Variants of an antibody Fv against 1-deoxy-D-xylulose-5-phosphate synthase

Our target was 1-deoxy-D-xylulose-5-phosphate synthase from Cytophagales, possibly just one domain of it: MKSRIMYLENKETGEARIGRVTFSRTFQTIYYRDKTFHRAGSEKIQGNFFDAETREEYWISGCKKKGSDYHWSNKVPVAIDDDVKVEYWTSIRGAEEKIT

The starting Fv had a heavy chain (HC) and a light chain (LC), each numbered sequentially: VH: QVQLVQSGAEVKKPGASVKVSCKASGYTFNQNLINWVRQATGQGLEWMGWIEPDFDFTGYAQKFQGRVTMTRNTSISTAYMELSSLRSEDTAVYYCARISDDPDFETLAYWGQGTTVTVSS VL: QSVLTQPPSVSAAPGQKVTISCSGSSSKIGKFGVSWYQQLPGTAPKLLIYDNNKRPSGIPDRFSGSKSGTSATLGITGLQTGDEADYYCGTLDASVPGTVVFGGGTKLTVL

The predicted pose of the binder on its target:
């Protein structure tokens, strides 16, 4: 399965990042760095995935193509993992001038 | 109870496109893959591809790459399969199917009733 | 063009047992679980067996499955005339990621 650049927000802490993830074949598991996330059951309303080790709830979604890179409910800047910065700004946002 | 209800039969001319819909109920639509499988009269099952509705990811069989587009509208729990540049050999029953509830298996546990598409002059 | 091989037809009398084979390469049957589907005339396929030998809820235990090496087998005991159908095996193709493959189907006749 090819990797994807995704938005990951920890619903317990409010921390948000743009990073590269991979998926299980059924898309029920997401792998990000050294973490494993499982898709939340129907009773989870804060997020769509859980950290398998800590049980913290996460919201994991595609990246915005337009507008700010903030998630609407979180007004702090989203941290962009270094290994995805070039691809994120050039291929997803179309804003090469923002690469730092 | 999981149900998949498909749109009605279609008759098309060669070169046209067809878009078949598959409305899901009885589960959270975004959480499971929808596969599309077709079957020509008197023939076996032929896998066409899947869509993952939460992230809008797709995977297509090589045979259909470039002619098939799978989409969804999550607000009405509906998946779509569009096949373009139709030929007579595309005449078949088209099924949508959802994978099993078990997260480790991609078996096709729930099937729509099928949509007959006939391509003729 | 089927990448999984099934006999084109099998038959047996009511009350008897029948088996249907499904064979393929190790990249197909050897790595992933095999599923079996029943298609009654004029209907959509129905999942009978998954992960080689597991039955979904509602499937009677006279349907069974097994796998040995690169060959899988569907067993049906106590045959009924209502079992006349086409049966398909299916699995993932490890050699082409993301691909689902089906056998060519076996027509079961209950004589």
């Amino acid at each position: 399965m090819k990797s994807r650049i995704m938005y990951l927000e920890n619903k317990e802490t409010g921390e948000a990042r743009i990073g590269r993830v991979t998926f299980s074949r059924t898309f029920q598991t997401i792998y990000y760095r050294d973490k494993t996330f499982h898709r939340a059951g129907s009773e989870k309303i804060q997020g769509n995935f859980f950290d398998a080790e800590t049980r913290e709830e996460y919201w994991i979604s595609g990246c915005k193509k337009k507008g700010s890179d903030y998630h609407w409910s979180n007004k702090v800047p989203v941290a962009i993992d270094d290994d995805v910065k070039v691809e994120y700004w050039t291929s997803i946002r179309g804003a090469e001038e923002k690469i730092t | 109870q999981v149900q998949l209800v498909q749109s009605g039969a279609e008759v098309k001319k060669p070169g046209a496109s067809v878009k078949v819909s598959c409305k899901a109920s009885g589960y959270t639509f975004n959480q499971n893959l929808i596969n599309w499988v077709r079957q020509a009269t008197g023939q076996g099952l032929e896998w066409m591809g899947w869509i993952e509705p939460d992230f809008d990811f797709t995977g297509y069989a090589q045979k259909f790459q470039g002619r098939v587009t799978m989409t969804r509208n999550t607000s009405i729990s509906t998946a779509y399969m569009e096949l373009s540049s139709l030929r007579s050999e595309d005449t078949a029953v088209y099924y949508c199917a959802r994978i099993s509830d078990d997260p480790d298996f991609e078996t096709l546990a729930y099937w729509g009733q099928g949509t007959t598409v006939t391509v003729s002059s | 063009q089927s990448v999984l091989t099934q006999p084109p037809s099998v038959s047996a009398a009511p009350g008897q047992k029948v088996t249907i084979s499904c064979s393929g390469s190790s990249s197909k049957i050897g790595k992933f679980g095999v599923s079996w589907y029943q298609q009654l005339p004029g209907t959509a396929p129905k999942l009978l067996i998954y992960d080689n030998n597991k039955r979904p809820s509602g499937i009677p235990d006279r349907f069974s499955g097994s796998k040995s090496g690169t060959s899988a087998t569907l067993g049906i005991t106590g045959l009924q005339t209502g079992d006349e159908a086409d049966y398909y095996c299916g699995t993932l193709d490890a050699s082409v990621p993301g691909t689902v493959v089906f056998g060519g189907g076996t027509k079961l006749t209950v004589l």

Every structure and every effect on binding described here came from computation, not from measurement.

We begin with HC Q31N, E52Y and E106T, which together were predicted to be strongly deleterious. In the starting design, HC Gln31 lay against target Arg39, while HC Glu52 and Glu106 formed salt bridges with target Arg39 and Arg25, respectively. The variant could not be placed reliably on the target. Losing two charge pairs was a plausible cause, and the start remained the working design.

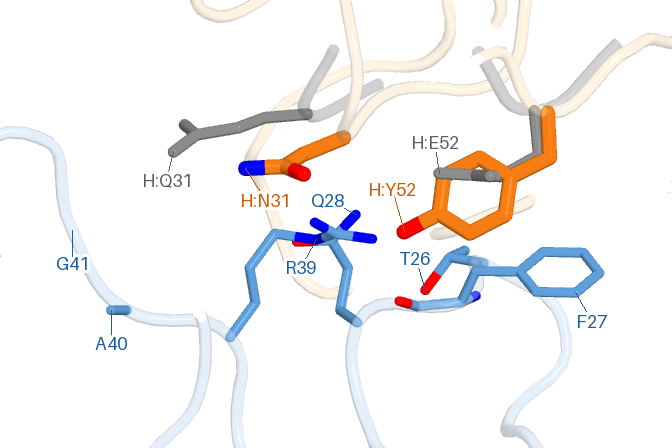
HC Q31N and E52Y laid onto the earlier pose near target Phe27, Gln28 and Arg39, with old side chains gray, new ones orange and target residues blue. The close-ups each come from a single predicted structure, whose polar contacts are dashed; a bond that most other predictions lack is treated as absent in the text.

With HC D54G, F55S and F57Y, the modelled interaction got weaker. HC Asp54 had paired with target Arg39, and both phenylalanines had rested on target Met6 and Phe23. No trustworthy pose emerged, so we could not tell whether the missing charge or the altered rings mattered more.

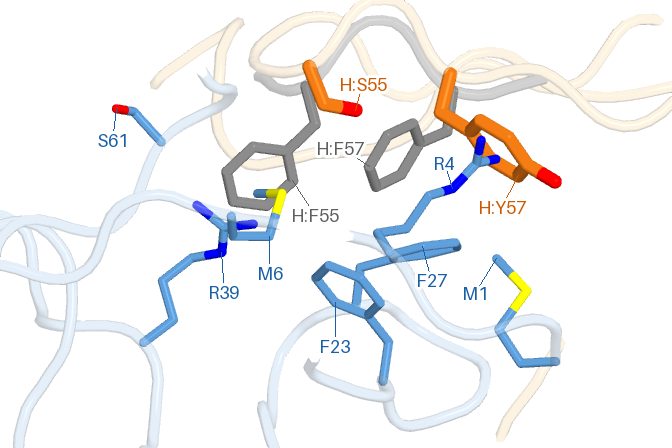
HC F55S and F57Y superimposed on the earlier pose, with target Arg4, Met6, Phe23 and Phe27.

The single mutation LC L92W was predicted to be harmful. The leucine had leaned against target Arg25. A bulky indole may not have fitted there, although the variant's position was too uncertain to show this.

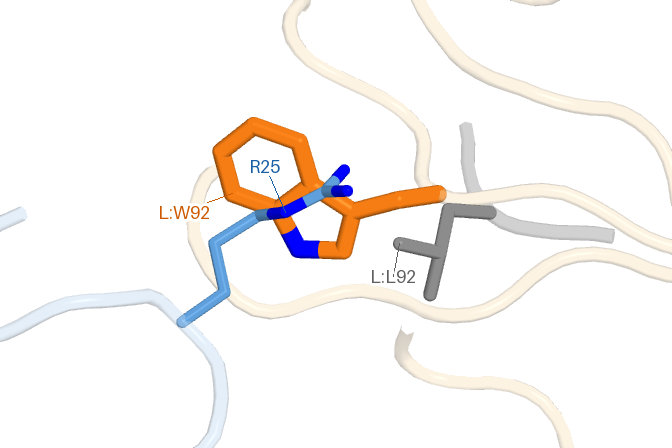
LC L92W beside target Arg25.

With HC Q31N alone, predicted affinity rose. Asparagine kept the backbone hydrogen bond to target Gln28 and the contact with target Arg39, and added a hydrogen bond to the backbone of target Gly41. Being one methylene shorter apparently placed the amide better. This variant became the working design.

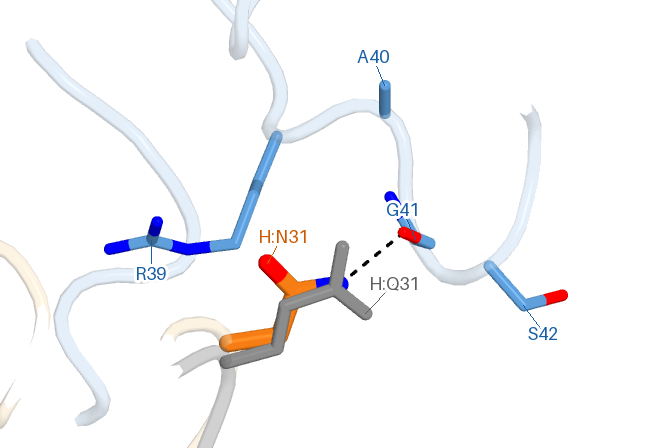
HC Q31N next to target Arg39, Ala40, Gly41 and Ser42.

Next came HC E52D, F57W and P103S, and predicted affinity fell sharply. HC Glu52 had reached target Arg39, HC Phe57 had nestled among target Arg4, Met6, Phe23 and Phe27, and HC Pro103 had met target Thr26 and Gln28. The new complex was poorly defined. A shorter acid, a larger ring or a looser loop could each have been responsible.

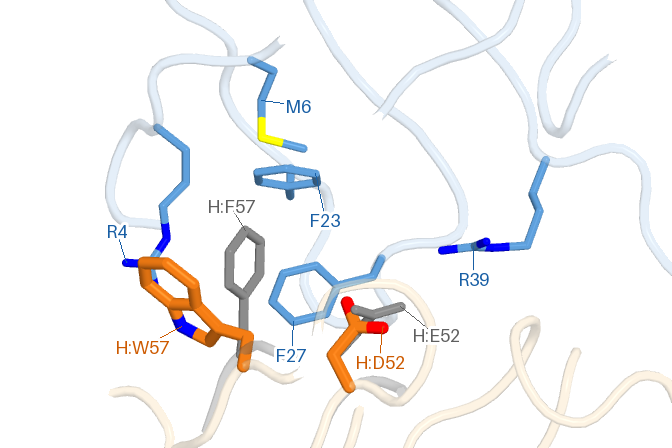
HC F57W and E52D overlaid on the earlier pose, among target Met6, Phe23, Phe27 and Arg39.

HC F105Q was predicted to be neutral. Both the old and the new side chain only grazed target Thr26, which suggested that the ring contributed little. Neighbouring HC Glu106 picked up a contact with that threonine, but the working design stayed as it was.

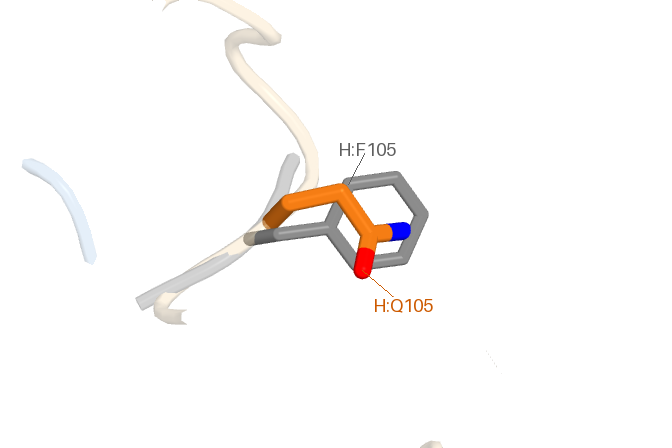
HC F105Q, with no target residue close enough to be drawn.

Combining HC S100L and E106I with LC F32E left predicted affinity about the same. HC position 100 made no lasting contact with either side chain. HC Ile106 still touched target Arg25 but could not form a salt bridge, while LC Glu32 supplied one in place of the phenylalanine's packing. In effect the charge pair moved between chains, perhaps an even trade, and the variant was not kept.

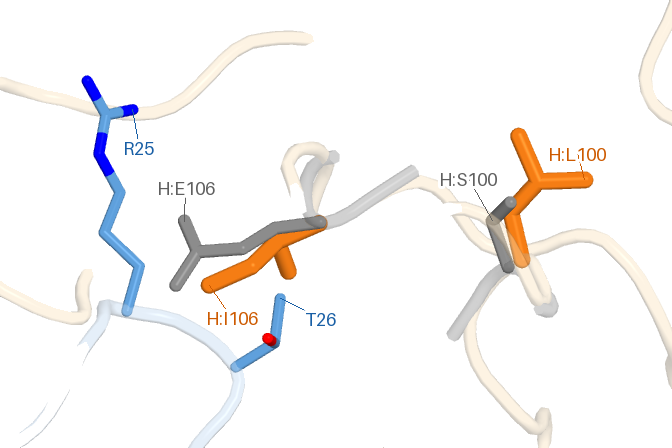
HC E106I and S100L with target Arg25 and Thr26.

HC D54A, F57L and P103S made the modelled interaction much weaker. HC Asp54 had held target Arg39 by a salt bridge and target Asn48 by a hydrogen bond, neither of which an alanine side chain can make. The aromatic ring at HC 57 and the rigid proline went too, and no dependable pose remained to help divide the blame.

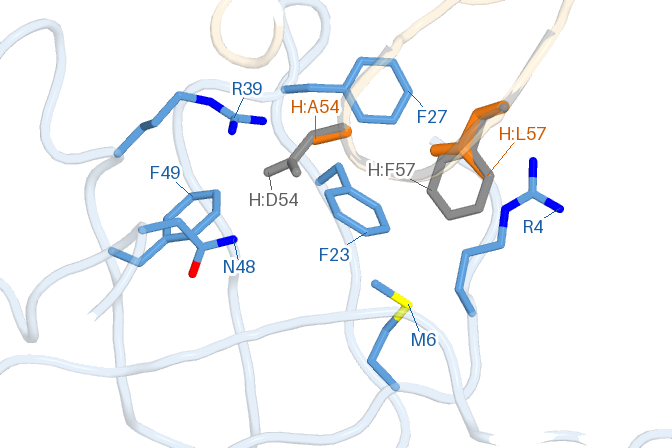
HC F57L and D54A set onto the earlier pose, near target Phe23, Phe27, Arg39 and Asn48.

The combination HC D54F, P103I and E106I was predicted to be very harmful. Here the Fv sat differently on the target. HC Phe54 lay on target Arg4, Met6 and Phe23, the surface HC Phe57 had covered. HC Ile103 only brushed target Lys64 and Ser68, and HC Ile106 had no stable partner. Exchanging two acids for hydrophobic residues may have removed what oriented the binder.

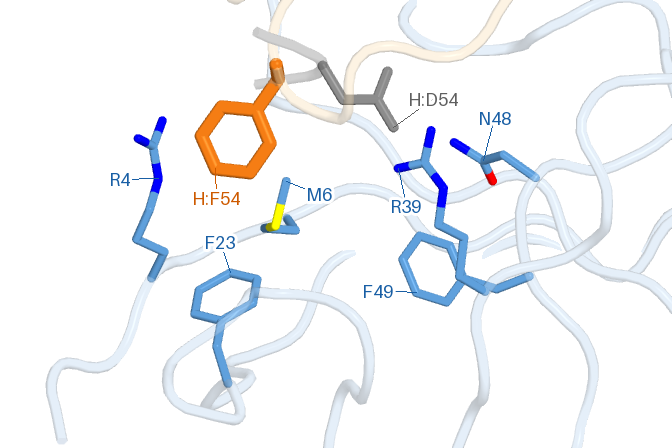
HC D54F with target Arg4, Met6, Phe23, Arg39 and Asn48.

When HC F55W and E106Y were joined by LC F32W, predicted affinity dropped steeply. HC Phe55 had fitted among target Met6, Phe23, Ile30, Phe49 and Ser61, and the other two residues had flanked target Arg25. The variant found no convincing placement, possibly because of crowding by larger rings or the lost salt bridge.

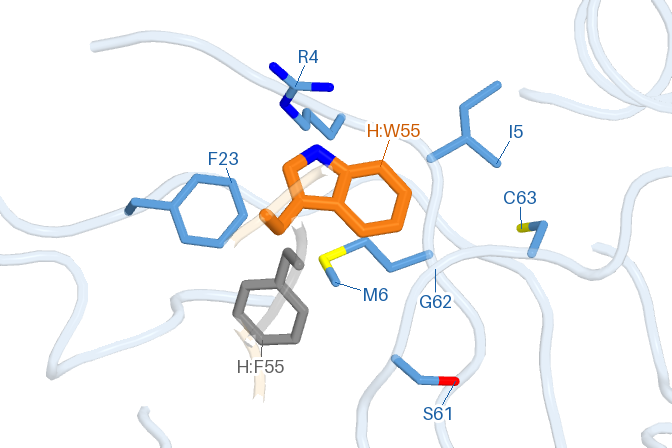
HC F55W near target Arg4, Met6, Phe23 and Ser61.

On its own, LC F32E was predicted to be deleterious. It exchanged ring packing against target Arg25 for a salt bridge, so a new charge pair was not automatically a gain. With HC Glu106 already serving that arginine, a second acid here perhaps failed to repay the loss of the ring.

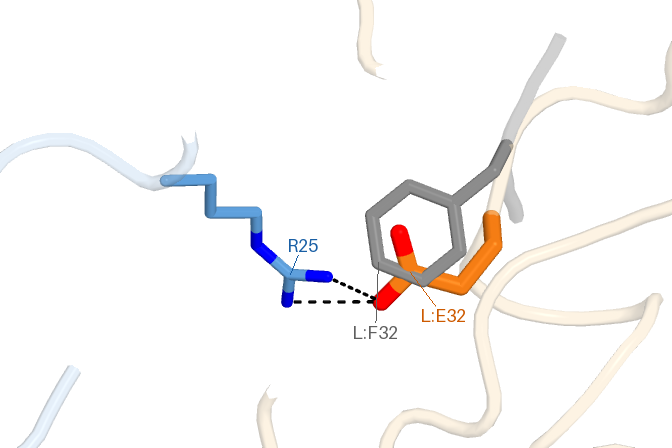
LC F32E alongside target Arg25.

For HC F57D, F105Y and E106I, the modelled interaction became far weaker. Aspartate put a charge where a ring had covered target Met6, Phe23 and Phe27, and isoleucine removed the acid paired with target Arg25. Either could have been costly, but the pose was too uncertain to say.

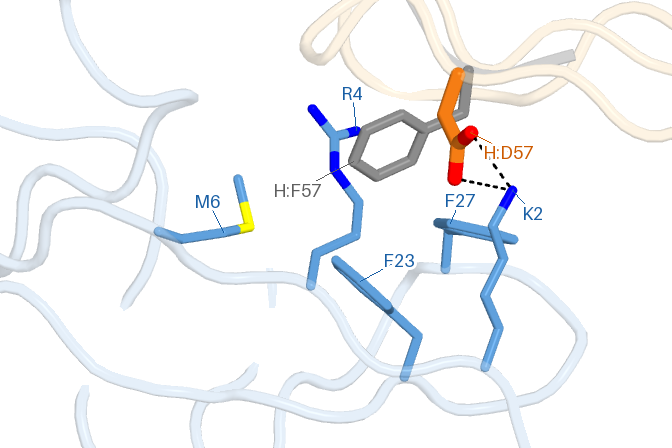
HC F57D with target Lys2, Arg4, Met6, Phe23 and Phe27.

HC F55Y by itself was predicted to be strongly deleterious. It added only a hydroxyl to the ring that sat against target Met6, Phe23, Ile30, Phe49 and Ser61, yet no reliable complex was obtained. The hydroxyl may have lacked a partner in this background, though the contacts did not settle that.

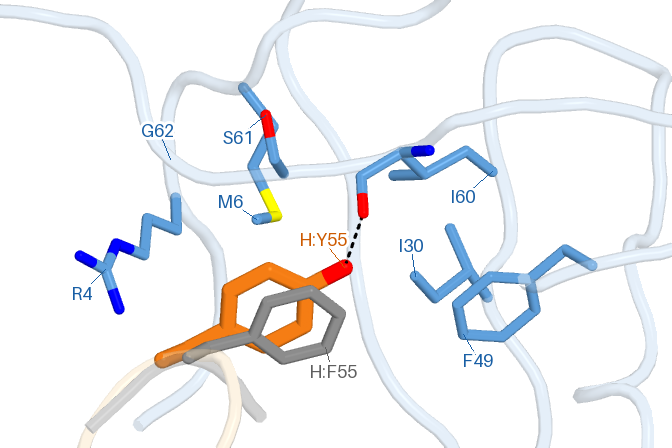
HC F55Y among target Met6, Ile30, Phe49, Ile60 and Ser61.

Together, HC F105Q, HC E106I and LC F32E were predicted to be beneficial. LC Glu32 took over the salt bridge to target Arg25, HC Ile106 lay against target Arg25 and Thr26, and HC Gln105 skimmed both. HC Pro103 lost its contact with target Gln28. The same transfer of charge had been neutral alongside HC S100L, as had HC F105Q alone, so the gain seemed to depend on the combination. All three mutations joined HC Q31N in the working design.

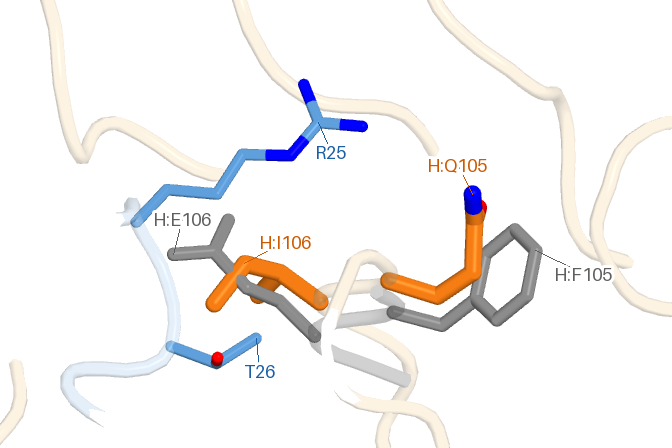
HC E106I and F105Q beside target Arg25 and Thr26.

With HC N31D and D104T, predicted affinity fell a long way. HC Asp31 kept the contacts with target Gln28 and Arg39, HC Thr104 kept the backbone hydrogen bond to target Arg25, and HC Pro103 even regained its contact with target Gln28. The contacts did not explain this loss.

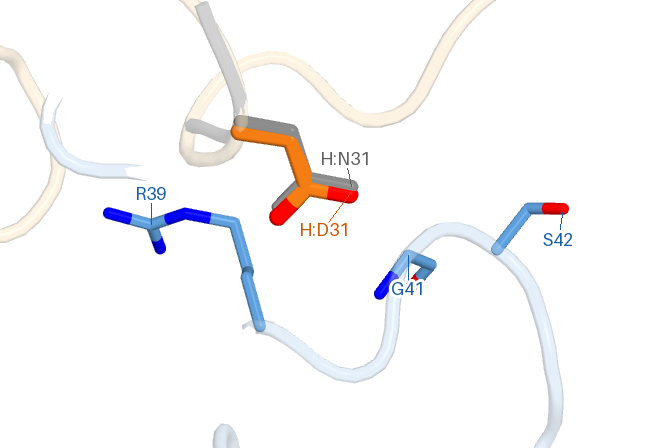
HC N31D near target Arg39, Gly41 and Ser42.

The pair HC N31E and F55E was predicted to be severely harmful. HC Asn31 had met target Gln28 and Arg39, and HC Phe55 had occupied the largely hydrophobic site around target Met6 and Phe23. Burying a carboxylate there would probably be expensive, but without a credible pose or separate variants, neither mutation could be singled out.

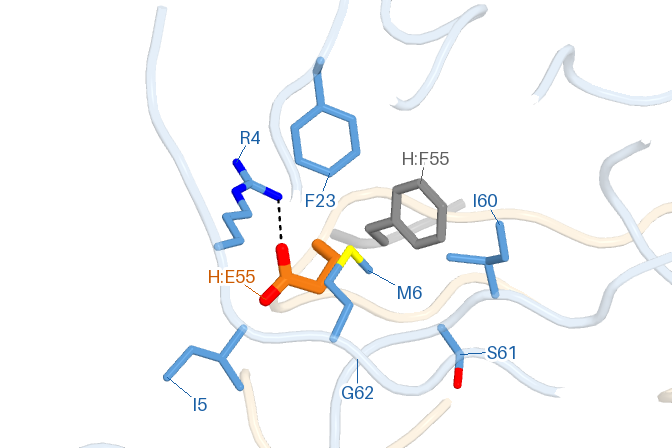
HC F55E with target Met6, Phe23, Ile60 and Ser61.

When HC F55Y was paired with LC L92E, the modelled interaction got stronger. LC Glu92 preserved the leucine's contact with target Arg25 and added a salt bridge. HC Tyr55 stayed against target Met6, Phe23 and Ser61 but left Ile30 and Phe49, gaining a backbone hydrogen bond to target Arg4 and a hydrogen bond to the backbone of target Ile60. Elsewhere, HC Pro103 returned to target Gln28, HC Asp54 lost its bond to target Asn48, and HC Phe57 came away from target Met6.

Recall that this tyrosine had fared very badly alone in an earlier background. Its value apparently depended on context, and since LC L92E was never tried separately, the credit belonged to the pair. Both entered the working design.

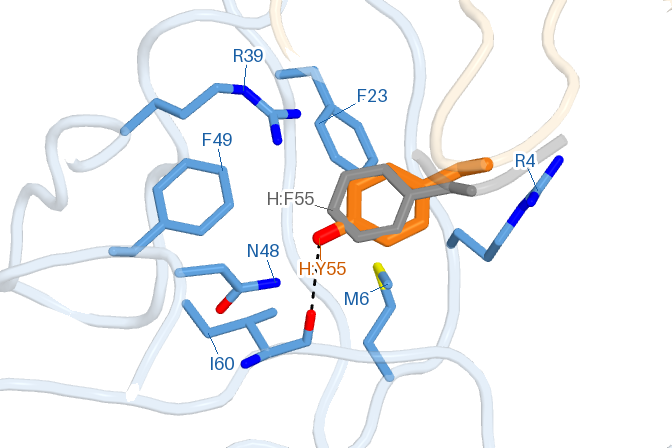
HC F55Y among target Arg4, Met6, Phe23, Phe49 and Ile60.

HC L33F, D54T and D56A lowered predicted affinity greatly. HC Leu33 had rested on target Phe27, HC Asp54 had paired with target Arg39, and HC Asp56 had only just reached target Arg4. The variant's placement was unresolved, leaving crowding by the new ring and loss of the salt bridge as reasonable guesses. It was set aside.

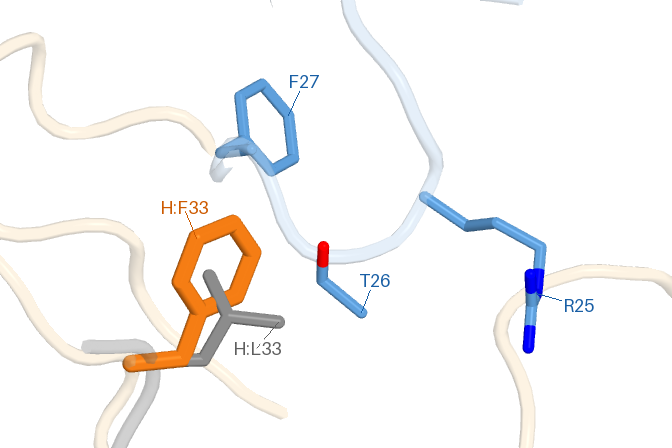
HC L33F laid onto the earlier pose, next to target Arg25, Thr26 and Phe27.

The best design overall thus carried HC Q31N, F55Y, F105Q and E106I with LC F32E and L92E. Its interface was modelled with confidence, and its predicted binding was far better than that of the start.

Its sequence was: VH: QVQLVQSGAEVKKPGASVKVSCKASGYTFNNNLINWVRQATGQGLEWMGWIEPDYDFTGYAQKFQGRVTMTRNTSISTAYMELSSLRSEDTAVYYCARISDDPDQITLAYWGQGTTVTVSS VL: QSVLTQPPSVSAAPGQKVTISCSGSSSKIGKEGVSWYQQLPGTAPKLLIYDNNKRPSGIPDRFSGSKSGTSATLGITGLQTGDEADYYCGTEDASVPGTVVFGGGTKLTVL

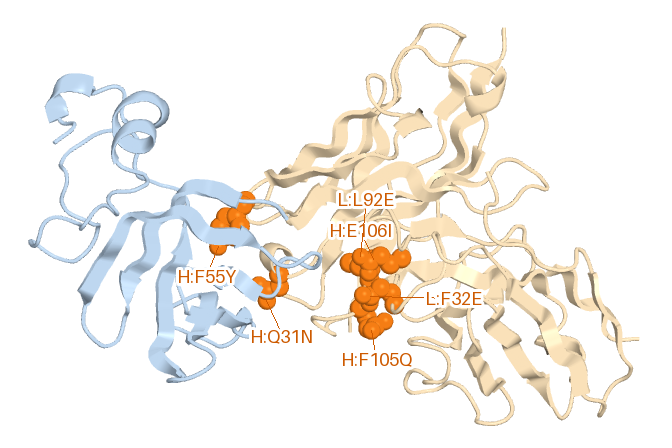
The whole final complex, with the target pale blue, the binder pale orange and the side chains that differ from the start as orange spheres.

So what did this target want from a binder? First, the predictions favored acids around two arginines: HC Glu52 and Asp54 for target Arg39, and LC Glu32 and Glu92 for target Arg25. Context mattered, since LC Glu32 was part of an improvement only alongside isoleucine at HC 106 and glutamine at HC 105.

Second, they favored covering the target's hydrophobic patch of Met6, Phe23 and Phe27 with six-membered aromatic rings at HC 55 and 57, supported by HC Leu33 and Trp50. Third, they favored a short, neutral amide at HC 31, beside target Gln28 and Arg39. The best design also held the target's Arg25 and Thr26 loop through backbone hydrogen bonds involving HC Pro103 and Asp104, with HC Ile99 and Ile106 against the threonine.

The predictions disfavored stripping either arginine of its acidic partners, putting charges or tryptophan at HC 55 or 57, placing an acid at HC 31, and replacing HC Pro103, although those warnings all came from combined mutations. Single mutations argued against tryptophan at LC 92, and against introducing LC Glu32 or HC Tyr55 without the mutations that accompanied them in the best design.